The target was a heavy metal-binding domain-containing protein from Carnobacteriaceae.

Target sequence: MMLLTTTEHVVGYTIQKYCDVVFGEMMGFVEGLVDVAMDETELSDIREAAYLEMCMKASDLDANGIIGIRVHYQLLACGKVFVSCCGTAVKIEKA

Starting antibody Fv, with each chain numbered sequentially: VH: EVQLQQSGAELVKPGASVKLSCKASGYTFDWYMMHWVKQRPGRGLEWIGRISPMFGRTKYNLKFKSKATLTVDKPSSTAYMQLSSLTSEDSAVYYCARSPPGYRYIPPYWGQGTTLTVSS VL: QAVVTQESALTTSPGETVTLTCRSSTGADNSGYYFNWVQEKPRHLFTGLIGGKSSRFPGVPARFSGSLIGNKAALTITGAQTEDEAIYFCALIRRFTIVFGGGTKLTVL

Predicted structure:
């Protein structure tokens, strides 16, 4: 199971290895127009897909955690939304 | 290897509900989307919906929004679809299928199908 | 809701190149949509062939390729083989929803 946090450590765990920085990115299309009319469900779907991509990349590095997670949203032309997630893939052990 | 083992054939009466299961193995259940698809003879395929096991979030084809309910049990790596208020139109083969995350991928791996027959 | 249209049937011969087409009623609604391909072999054996923009899934033979030609998606089998006889479904994927075409029955004689 992958432990995920925006913090730089996980209480009760020690970091055994810093594997690499990992990214998950997803481009989506949101009907409506501007942020006020944006369907929150669609945006959440795009973010979750980016997030899971990041998890898969961390798993390929034999990581069991991702720390320091950051999420960035970028509005693009014609209703497109770009979502990027990044974090540091780590190997952690219970202290 | 990825395997999706679906529950056995069901014979049910109109008006009843049924819960179909799909047990996944050979991969990390939480990281992939689980889809459900309906196939009637000569009618092709209809996408029912999908669930993200990690977040429990669902997306449904509007046609099936009031018919199907998708759930998961993460400890057993099992996805479920409940079909309610069954009619003869619900008689079909139902598949579970796993895809990578995101909305740009058809599922590459499919279960063997579960035949549902709704008959009085 | 979008309608996805495919040829109902095509016939080819071993070694020939055959192209299956797929069109959406919503047209080329630019980025944010993806045409994917699924193969159904006898006894309900379904396998995804093409995902994403036009990427083969792992294990899919190189003779299968996907492309977008104007507002149509295409699945090309370069050097068709007898085991390629199957039903091929096109799928339009957008906003986590999927709409299937009616499927194309490919016969290899």
């Amino acid at each position: 199971m992958m432990l995920l946090t925006t913090t730089e450590h996980v209480v009760g765990y020690t970091i055994q290895k810093y594997c690499d920085v990992v990214f998950g990115e997803m481009m989506g299309f949101v009907e409506g127009l501007v942020d006020v009319a944006m369907d929150e469900t669609e945006l959440s779907d795009i973010r979750e897909a980016a997030y899971l991509e990041m998890c898969m990349k961390a798993s390929d590095l034999d990581a069991n955690g991702i720390i320091g997670i950051r999420v960035h949203y970028q509005l693009l032309a014609c209703g497109k939304v770009f979502v990027s997630c990044c974090g540091t893939a780590v190997k952690i052990e219970k202290a | 290897e990825v395997q999706l083992q679906q529950s056995g054939a069901e014979l049910v009466k109109p008006g009843a509900s049924v819960k179909l299961s799909c047990k996944a193995s050979g991969y990390t259940f939480d990281w992939y989307m689980m889809h459900w698809v309906k196939q009637r003879p000569g009618r092709g395929l209809e996408w029912i919906g999908r669930i993200s096991p990690m977040f429990g979030r669902t997306k449904y084809n509007l046609k099936f929004k009031s018919k199907a309910t998708l759930t998961v049990d993460k400890p057993s790596s099992t996805a479920y679809m409940q079909l309610s208020s069954l009619t003869s139109e619900d008689s079909a083969v139902y598949y579970c299928a796993r895809s990578p995350p995101g909305y740009r991928y058809i599922p590459p791996y499919w279960g063997q199908g579960t035949t549902l027959t709704v008959s009085s | 809701q979008a309608v996805v249209t495919q040829e109902s049937a095509l016939t080819t011969s071993p070694g020939e190149t055959v192209t299956l087409t797929c069109r959406s009623s919503t047209g080329a609604d630019n980025s944010g949509y993806y045409f994917n391909w699924v193969q159904e072999k006898p006894r309900h054996l379904f396998t995804g062939l093409i995902g994403g923009k036009s990427s083969r899934f792992p294990g899919v033979p190189a003779r299968f390729s996907g492309s977008l030609i104007g507002n149509k998606a295409a699945l090309t089998i370069t050097g068709a083989q007898t085991e390629d006889e199957a039903i091929y479904f096109c799928a339009l994927i957008r906003r986590f929803t999927i709409v299937f075409g009616g499927g194309t029955k490919l016969t290899v004689l």

All structures were predicted, and every statement about binding rests on computed assessments of their interfaces, not on measurement.

The first mutant, with phenylalanine in place of heavy-chain Trp31 in CDR-H1, was expected to help binding greatly. Tryptophan had rested against target Met2 and the helical residues Cys55, Met56 and Ser59. Phenylalanine kept the helix contacts but lost Met2. The smaller ring may have fitted this largely nonpolar surface better, although the contacts alone did not explain so large a gain. This mutant became the baseline.

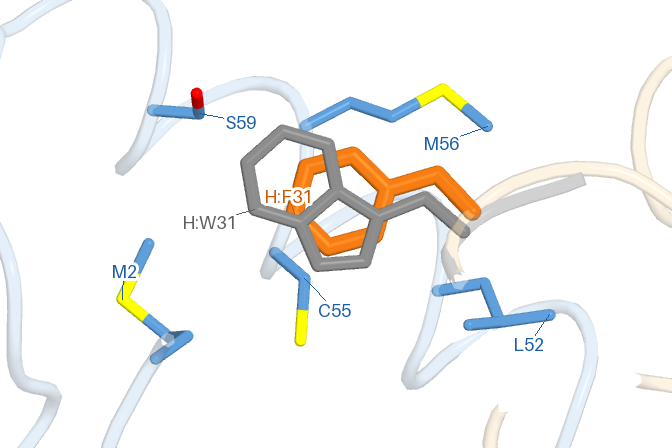
Phenylalanine in place of heavy-chain Trp31 near target Met2, Cys55, Met56 and Ser59, with the old side chain gray, the new one orange and target residues blue. Throughout, dashed lines are the polar contacts of just the one model drawn; the text goes by what most predictions agree on, which may be fewer bonds.

Tyrosine in place of heavy-chain Met33, in the same loop, was also expected to help. Methionine had only grazed target Leu52, whereas tyrosine lay against it. A broad, rigid ring probably covered the leucine more effectively than a flexible chain did. The mutation joined Phe31 in the baseline.

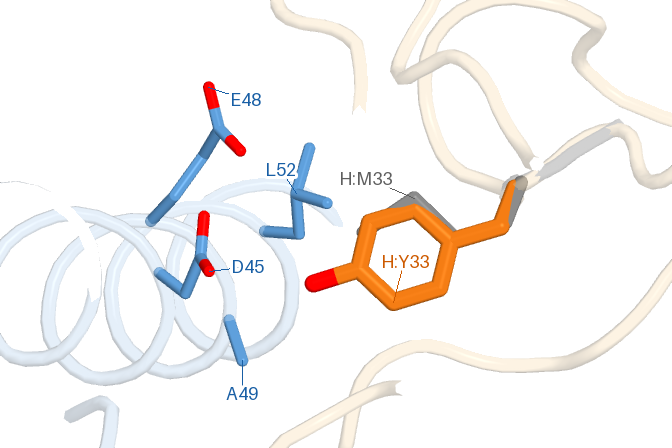
Tyrosine in place of heavy-chain Met33, with target Asp45, Glu48, Ala49 and Leu52.

With tyrosine in place of light-chain Arg94 in CDR-L3, no appreciable change in binding was predicted. The arginine's salt bridge to target Glu31 gave way to contact between the tyrosine and target Phe29. The two interactions may have been of similar value, or neither may have mattered much. The baseline kept arginine.

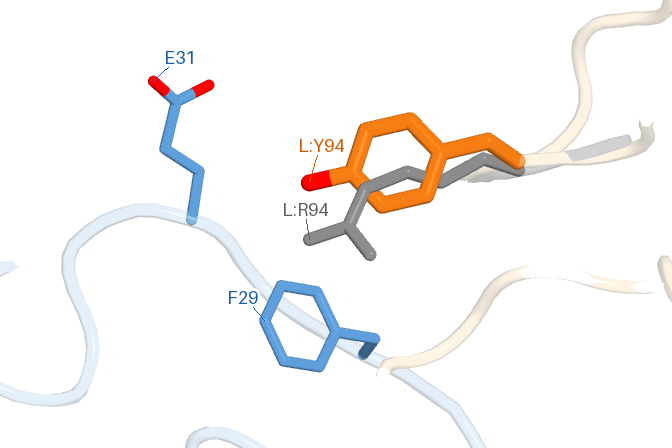
Tyrosine in place of light-chain Arg94, beside target Phe29 and Glu31.

Proline in place of heavy-chain Tyr33, combined with methionine in place of light-chain Arg95, was expected to hurt severely. Proline made no lasting contact with the target, so the ring's coverage of Leu52 was lost. Methionine gave up the arginine's salt bridges to target Glu31 and Glu42 and settled against Gly28 and Phe29, while heavy-chain Ser52 gained a hydrogen bond to target Glu48. Proline also restricts the backbone and could have disturbed CDR-H1, but this mutant could not separate the two mutations. Both were discarded.

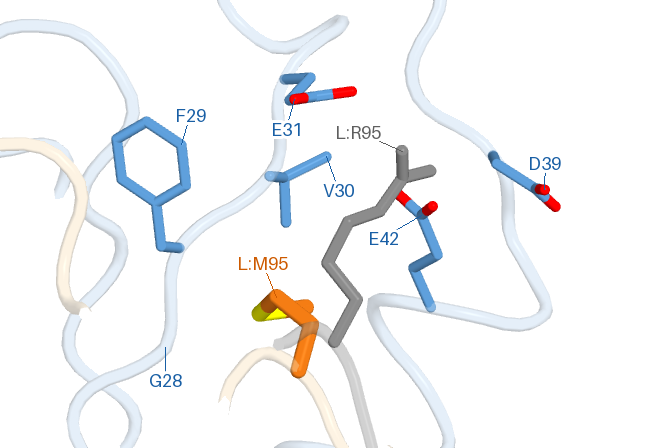
Methionine in place of light-chain Arg95, with target Gly28, Phe29, Glu31 and Glu42.

Phenylalanine in place of heavy-chain Tyr32, together with threonine in place of heavy-chain Phe55 in CDR-H2, was expected to hurt. The ring at position 32 met target Met56 with or without its hydroxyl. Phe55 had spanned target Glu48, Tyr51 and Leu52, but the shorter threonine reached only Glu48, to which it hydrogen-bonded. Elsewhere, heavy-chain Ser52 bonded to target Glu48, heavy-chain Pro101 reached target Glu53, and light-chain Arg94 lost its salt bridge. Reduced aromatic coverage of the helix was a plausible cause, though neither mutation was tested alone. The baseline was unchanged.

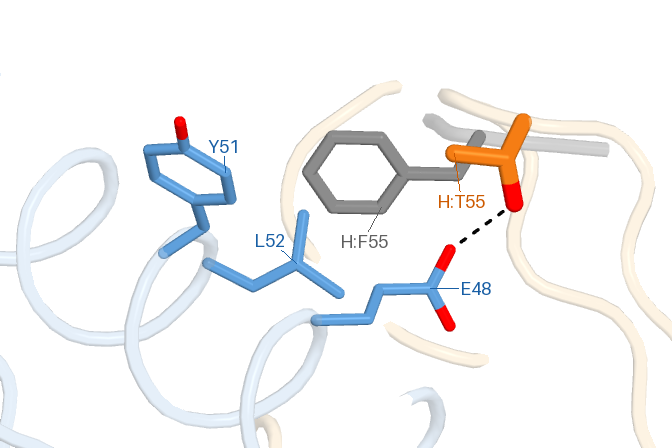
Threonine in place of heavy-chain Phe55, facing target Glu48, Tyr51 and Leu52.

Lysine in place of light-chain Arg95 was expected to make little difference. It preserved the positive charge and the salt bridge to target Glu31 but no longer engaged Glu42, suggesting that the latter pairing contributed little. Arginine was retained.

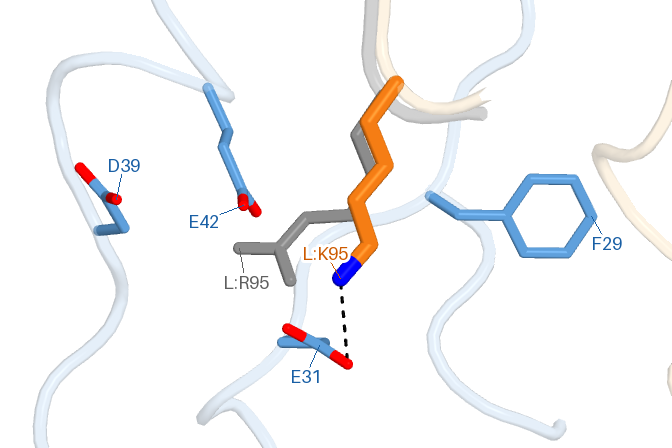
Lysine in place of light-chain Arg95, near target Glu31 and Glu42.

Arginine in place of heavy-chain Gly102 in CDR-H3 was expected neither to help nor to hurt. Glycine had only brushed target Met26 and Ala49, while arginine lay along Met26 and formed a salt bridge with Glu53. In addition, heavy-chain Tyr33 and Arg50 gained polar interactions with target Glu48, and heavy-chain Phe55 reached target Leu4. The cost of ordering and desolvating a long charged side chain may have offset these additions. The mutation was not adopted.

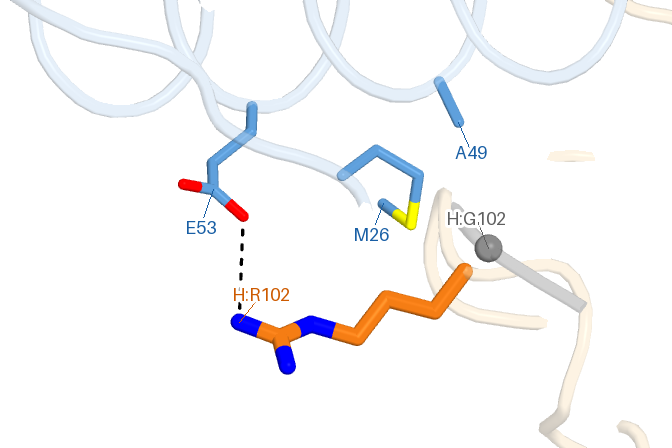
Arginine in place of heavy-chain Gly102, with target Met26, Ala49 and Glu53.

Predicted binding was likewise unchanged by arginine in place of heavy-chain Lys59. Both residues formed a salt bridge from CDR-H2 to target Asp45, so either positive group appeared to suit this acidic part of the helix. Lysine stayed in the baseline.

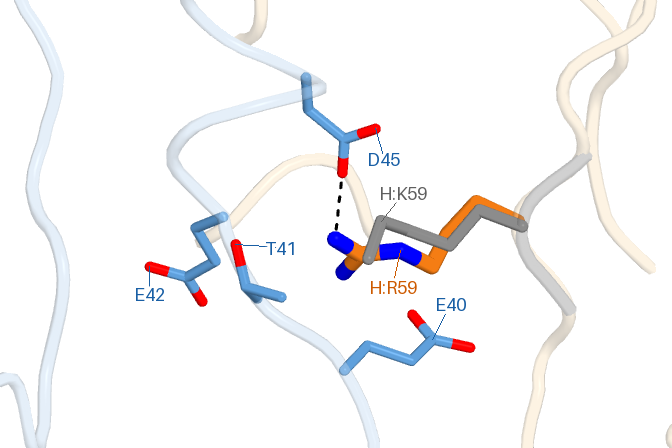
Arginine in place of heavy-chain Lys59, near target Glu42 and Asp45.

Glycine in place of light-chain Arg95 was expected to have little effect. Removing the side chain abolished its contacts with target Glu31 and Glu42, which implied that these salt bridges were dispensable, perhaps because water served the glutamates about as well. It also pointed to heavy-chain Pro33 as the likelier source of the earlier severe loss, although a penalty specific to light-chain Met95 could not be excluded. Glycine was not carried forward.

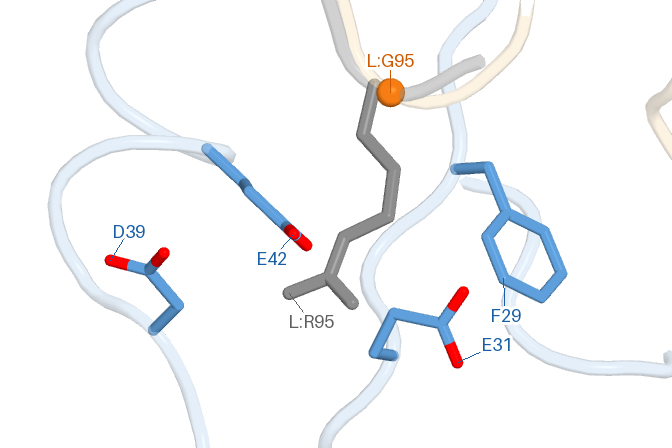
Glycine in place of light-chain Arg95, with target Phe29, Glu31, Asp39 and Glu42.

A mutant carrying threonine in place of heavy-chain Ser52 and glutamine in place of heavy-chain Met54 was expected to help. Serine had been only marginally in contact with target Glu48 and Leu52. Threonine, with its added methyl group, sat against both and hydrogen-bonded to Glu48. Glutamine gave up the methionine's contacts with target Leu4 and Cys55, kept Leu52, and formed a hydrogen bond to the backbone of target Met2.

Nearby, heavy-chain Asp30 bonded to the backbone of target Met1, heavy-chain Arg50 formed a salt bridge with target Glu48, and heavy-chain Phe55 contacted target Leu4. The pair may have worked by anchoring the target's N-terminus while keeping the helix covered, but the share due to each mutation was unknown. Both entered the baseline.

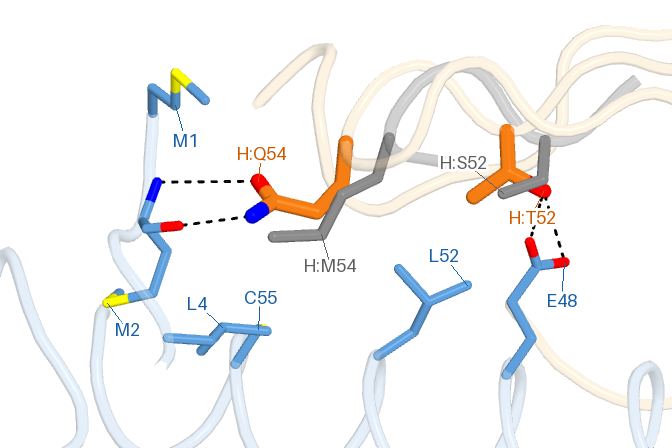
Threonine in place of heavy-chain Ser52 and glutamine in place of heavy-chain Met54, with target Met1, Met2, Leu4, Glu48, Leu52 and Cys55.

Glutamate in place of light-chain Ser31, with asparagine in place of light-chain Ser55, left expected binding about where it was. From CDR-L1, the glutamate maintained the serine's contact with target Phe29 and added a salt bridge to Lys80. Position 55 in CDR-L2 had no persistent target contact in either form. The new charge pair may have been too exposed to add much, and neither mutation was kept.

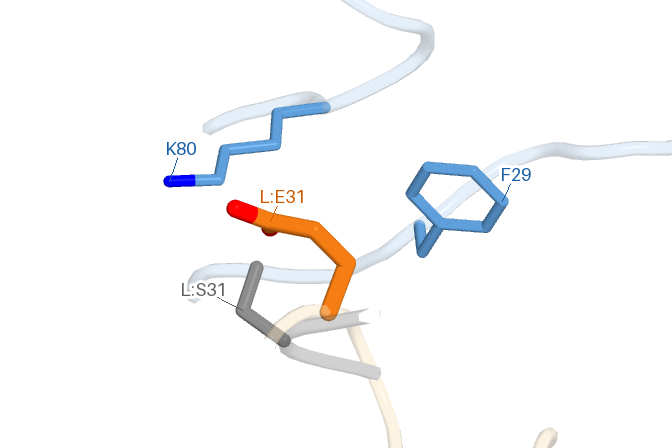
Glutamate in place of light-chain Ser31, beside target Phe29 and Lys80.

No benefit or harm was expected from leucine in place of heavy-chain Pro107. Neither residue at this CDR-H3 position engaged the target, and the loop apparently tolerated losing the proline's backbone constraint. The baseline retained proline.

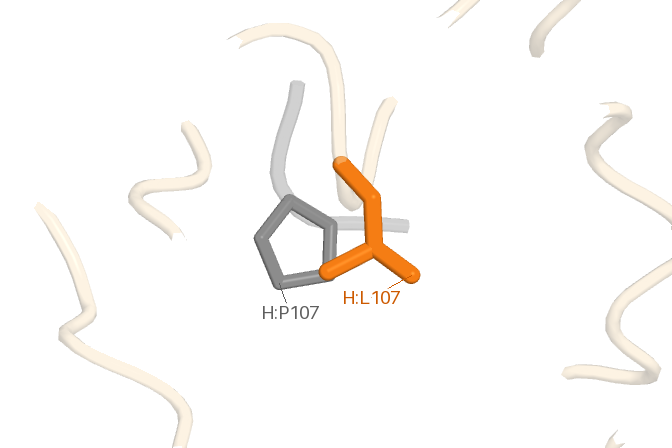
Leucine in place of heavy-chain Pro107, with no target residue close enough to be drawn.

Aspartate in place of heavy-chain Tyr105 was also predicted to be neutral. Neither side chain held a contact with the target, which probably explained why a negative charge was tolerated despite the target's acidic surface. Heavy-chain Pro101, in the same loop, lost contact with target Ala49 at no evident cost. The mutation was set aside.

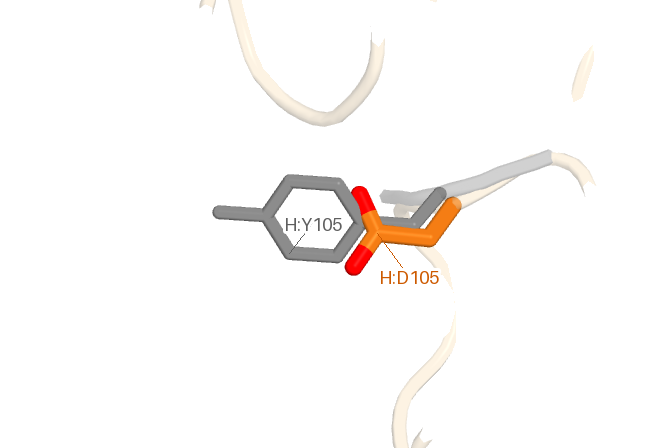
Aspartate in place of heavy-chain Tyr105, with no target residue within drawing range.

Threonine in place of light-chain Ser54 was not expected to alter binding. This CDR-L2 position lay outside the interface before and after, leaving the extra methyl group no target surface to cover. Serine remained.

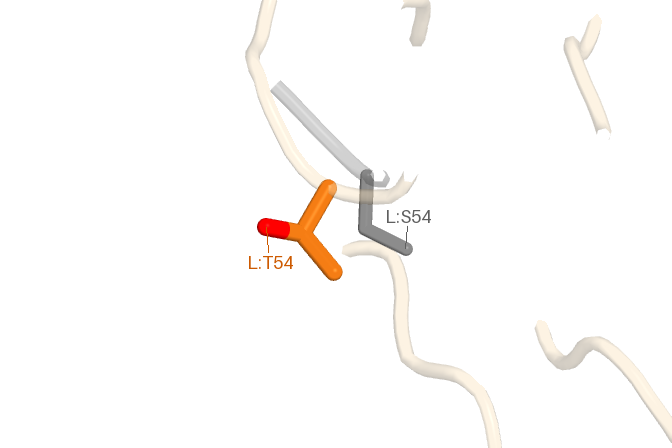
Threonine in place of light-chain Ser54, with no target residue near enough to show.

Leucine in place of heavy-chain Pro107 was then paired with glutamine in place of light-chain Tyr33, and the combination was expected to change little. Neither position made a sustained target contact before or after. Since the leucine had been neutral alone, the CDR-L1 ring also appeared unnecessary for predicted binding. The baseline stood.

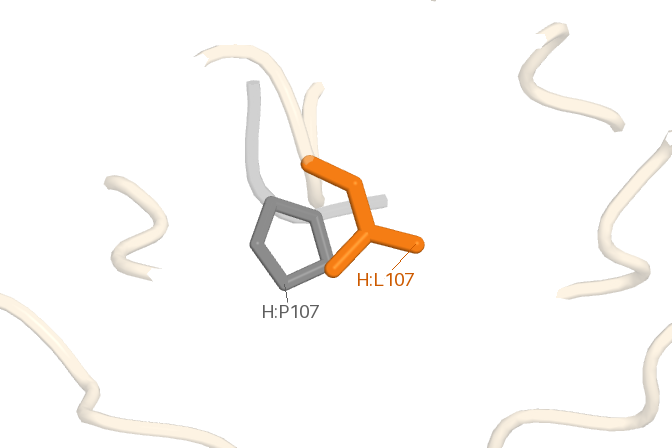
Leucine in place of heavy-chain Pro107 in the double mutant, with no target residue close enough to be drawn.

For aspartate in place of heavy-chain Gly56, the expected effect was negligible. This CDR-H2 position did not engage the target as either residue. Heavy-chain Phe31 gained contact with target Leu52, and heavy-chain Gln54 with target Met2, but these adjustments brought no predicted advantage. Glycine was kept.

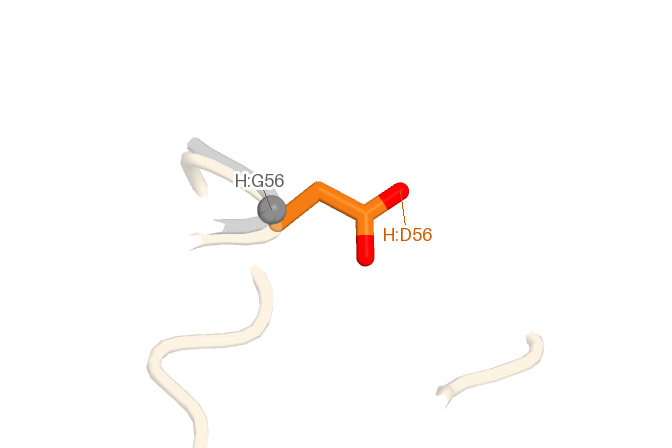
Aspartate in place of heavy-chain Gly56, with no target residue in drawing range.

Lysine in place of heavy-chain Gly102 was expected to leave binding essentially as it was. Glycine had skimmed target Met26 and Ala49, and lysine skimmed only Met26, without the salt bridge to Glu53 that arginine had made. Heavy-chain Lys59 fitted less closely against target Asp45, and heavy-chain Pro101 lost target Ala49. The position thus seemed to accept long basic residues without profiting from them, and the mutation was not adopted.

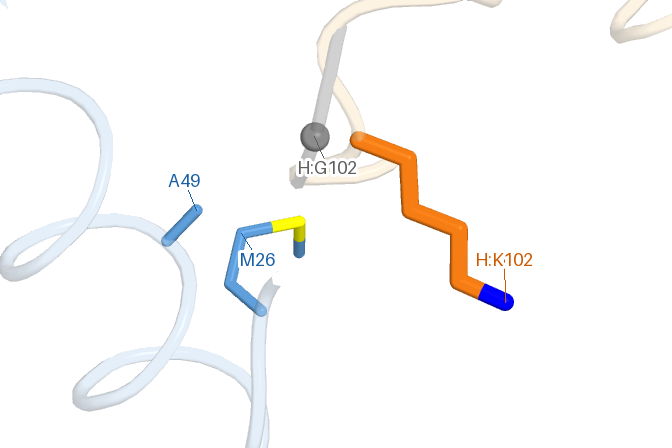
Lysine in place of heavy-chain Gly102, near target Met26 and Ala49.

The best design overall carried heavy-chain Phe31, Tyr33, Thr52 and Gln54, with the light chain unchanged. Its interface was modelled with confidence, and it was expected to bind far better than the starting antibody.

Final sequence: VH: EVQLQQSGAELVKPGASVKLSCKASGYTFDFYYMHWVKQRPGRGLEWIGRITPQFGRTKYNLKFKSKATLTVDKPSSTAYMQLSSLTSEDSAVYYCARSPPGYRYIPPYWGQGTTLTVSS VL: QAVVTQESALTTSPGETVTLTCRSSTGADNSGYYFNWVQEKPRHLFTGLIGGKSSRFPGVPARFSGSLIGNKAALTITGAQTEDEAIYFCALIRRFTIVFGGGTKLTVL

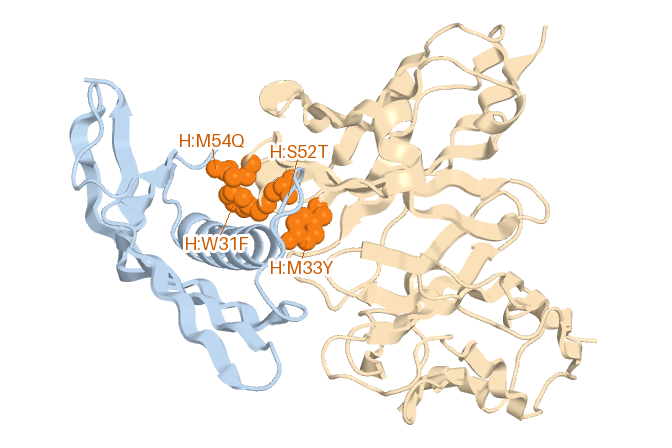
The whole final complex, with the target pale blue, the antibody pale orange and side chains that differ from the start as orange spheres.

Taken together, the predictions favored close coverage of the target helix from Glu48 to Ser59 by heavy-chain CDR-H1 and CDR-H2. The clearest preferences were for phenylalanine over tryptophan at heavy-chain position 31, against target Cys55, Met56 and Ser59, and for tyrosine over methionine at position 33, against target Leu52. Heavy-chain Tyr32, Phe55 and Pro101 completed this largely nonpolar surface. Beside it, heavy-chain Thr52 and Gln54 were favored as a pair, offering uncharged hydrogen-bonding groups to target Glu48 and the N-terminal backbone.

The favored design also met target Asp45 and Glu48 with basic residues, heavy-chain Arg50, Arg57 and Lys59, and covered the strand from Met26 to Gly28 with heavy-chain Tyr103 and the helix near Ile46 with light-chain Phe96. The need for these was not tested, beyond showing that arginine could substitute for Lys59.

Salt bridges to target Glu31, Glu42, Glu53 or Lys80 made little predicted difference, as did mutations away from the interface. The changes to avoid appeared to be those that took an aromatic ring off target Leu52, namely proline at heavy-chain position 33 and threonine at heavy-chain position 55, although each was seen only alongside a second mutation.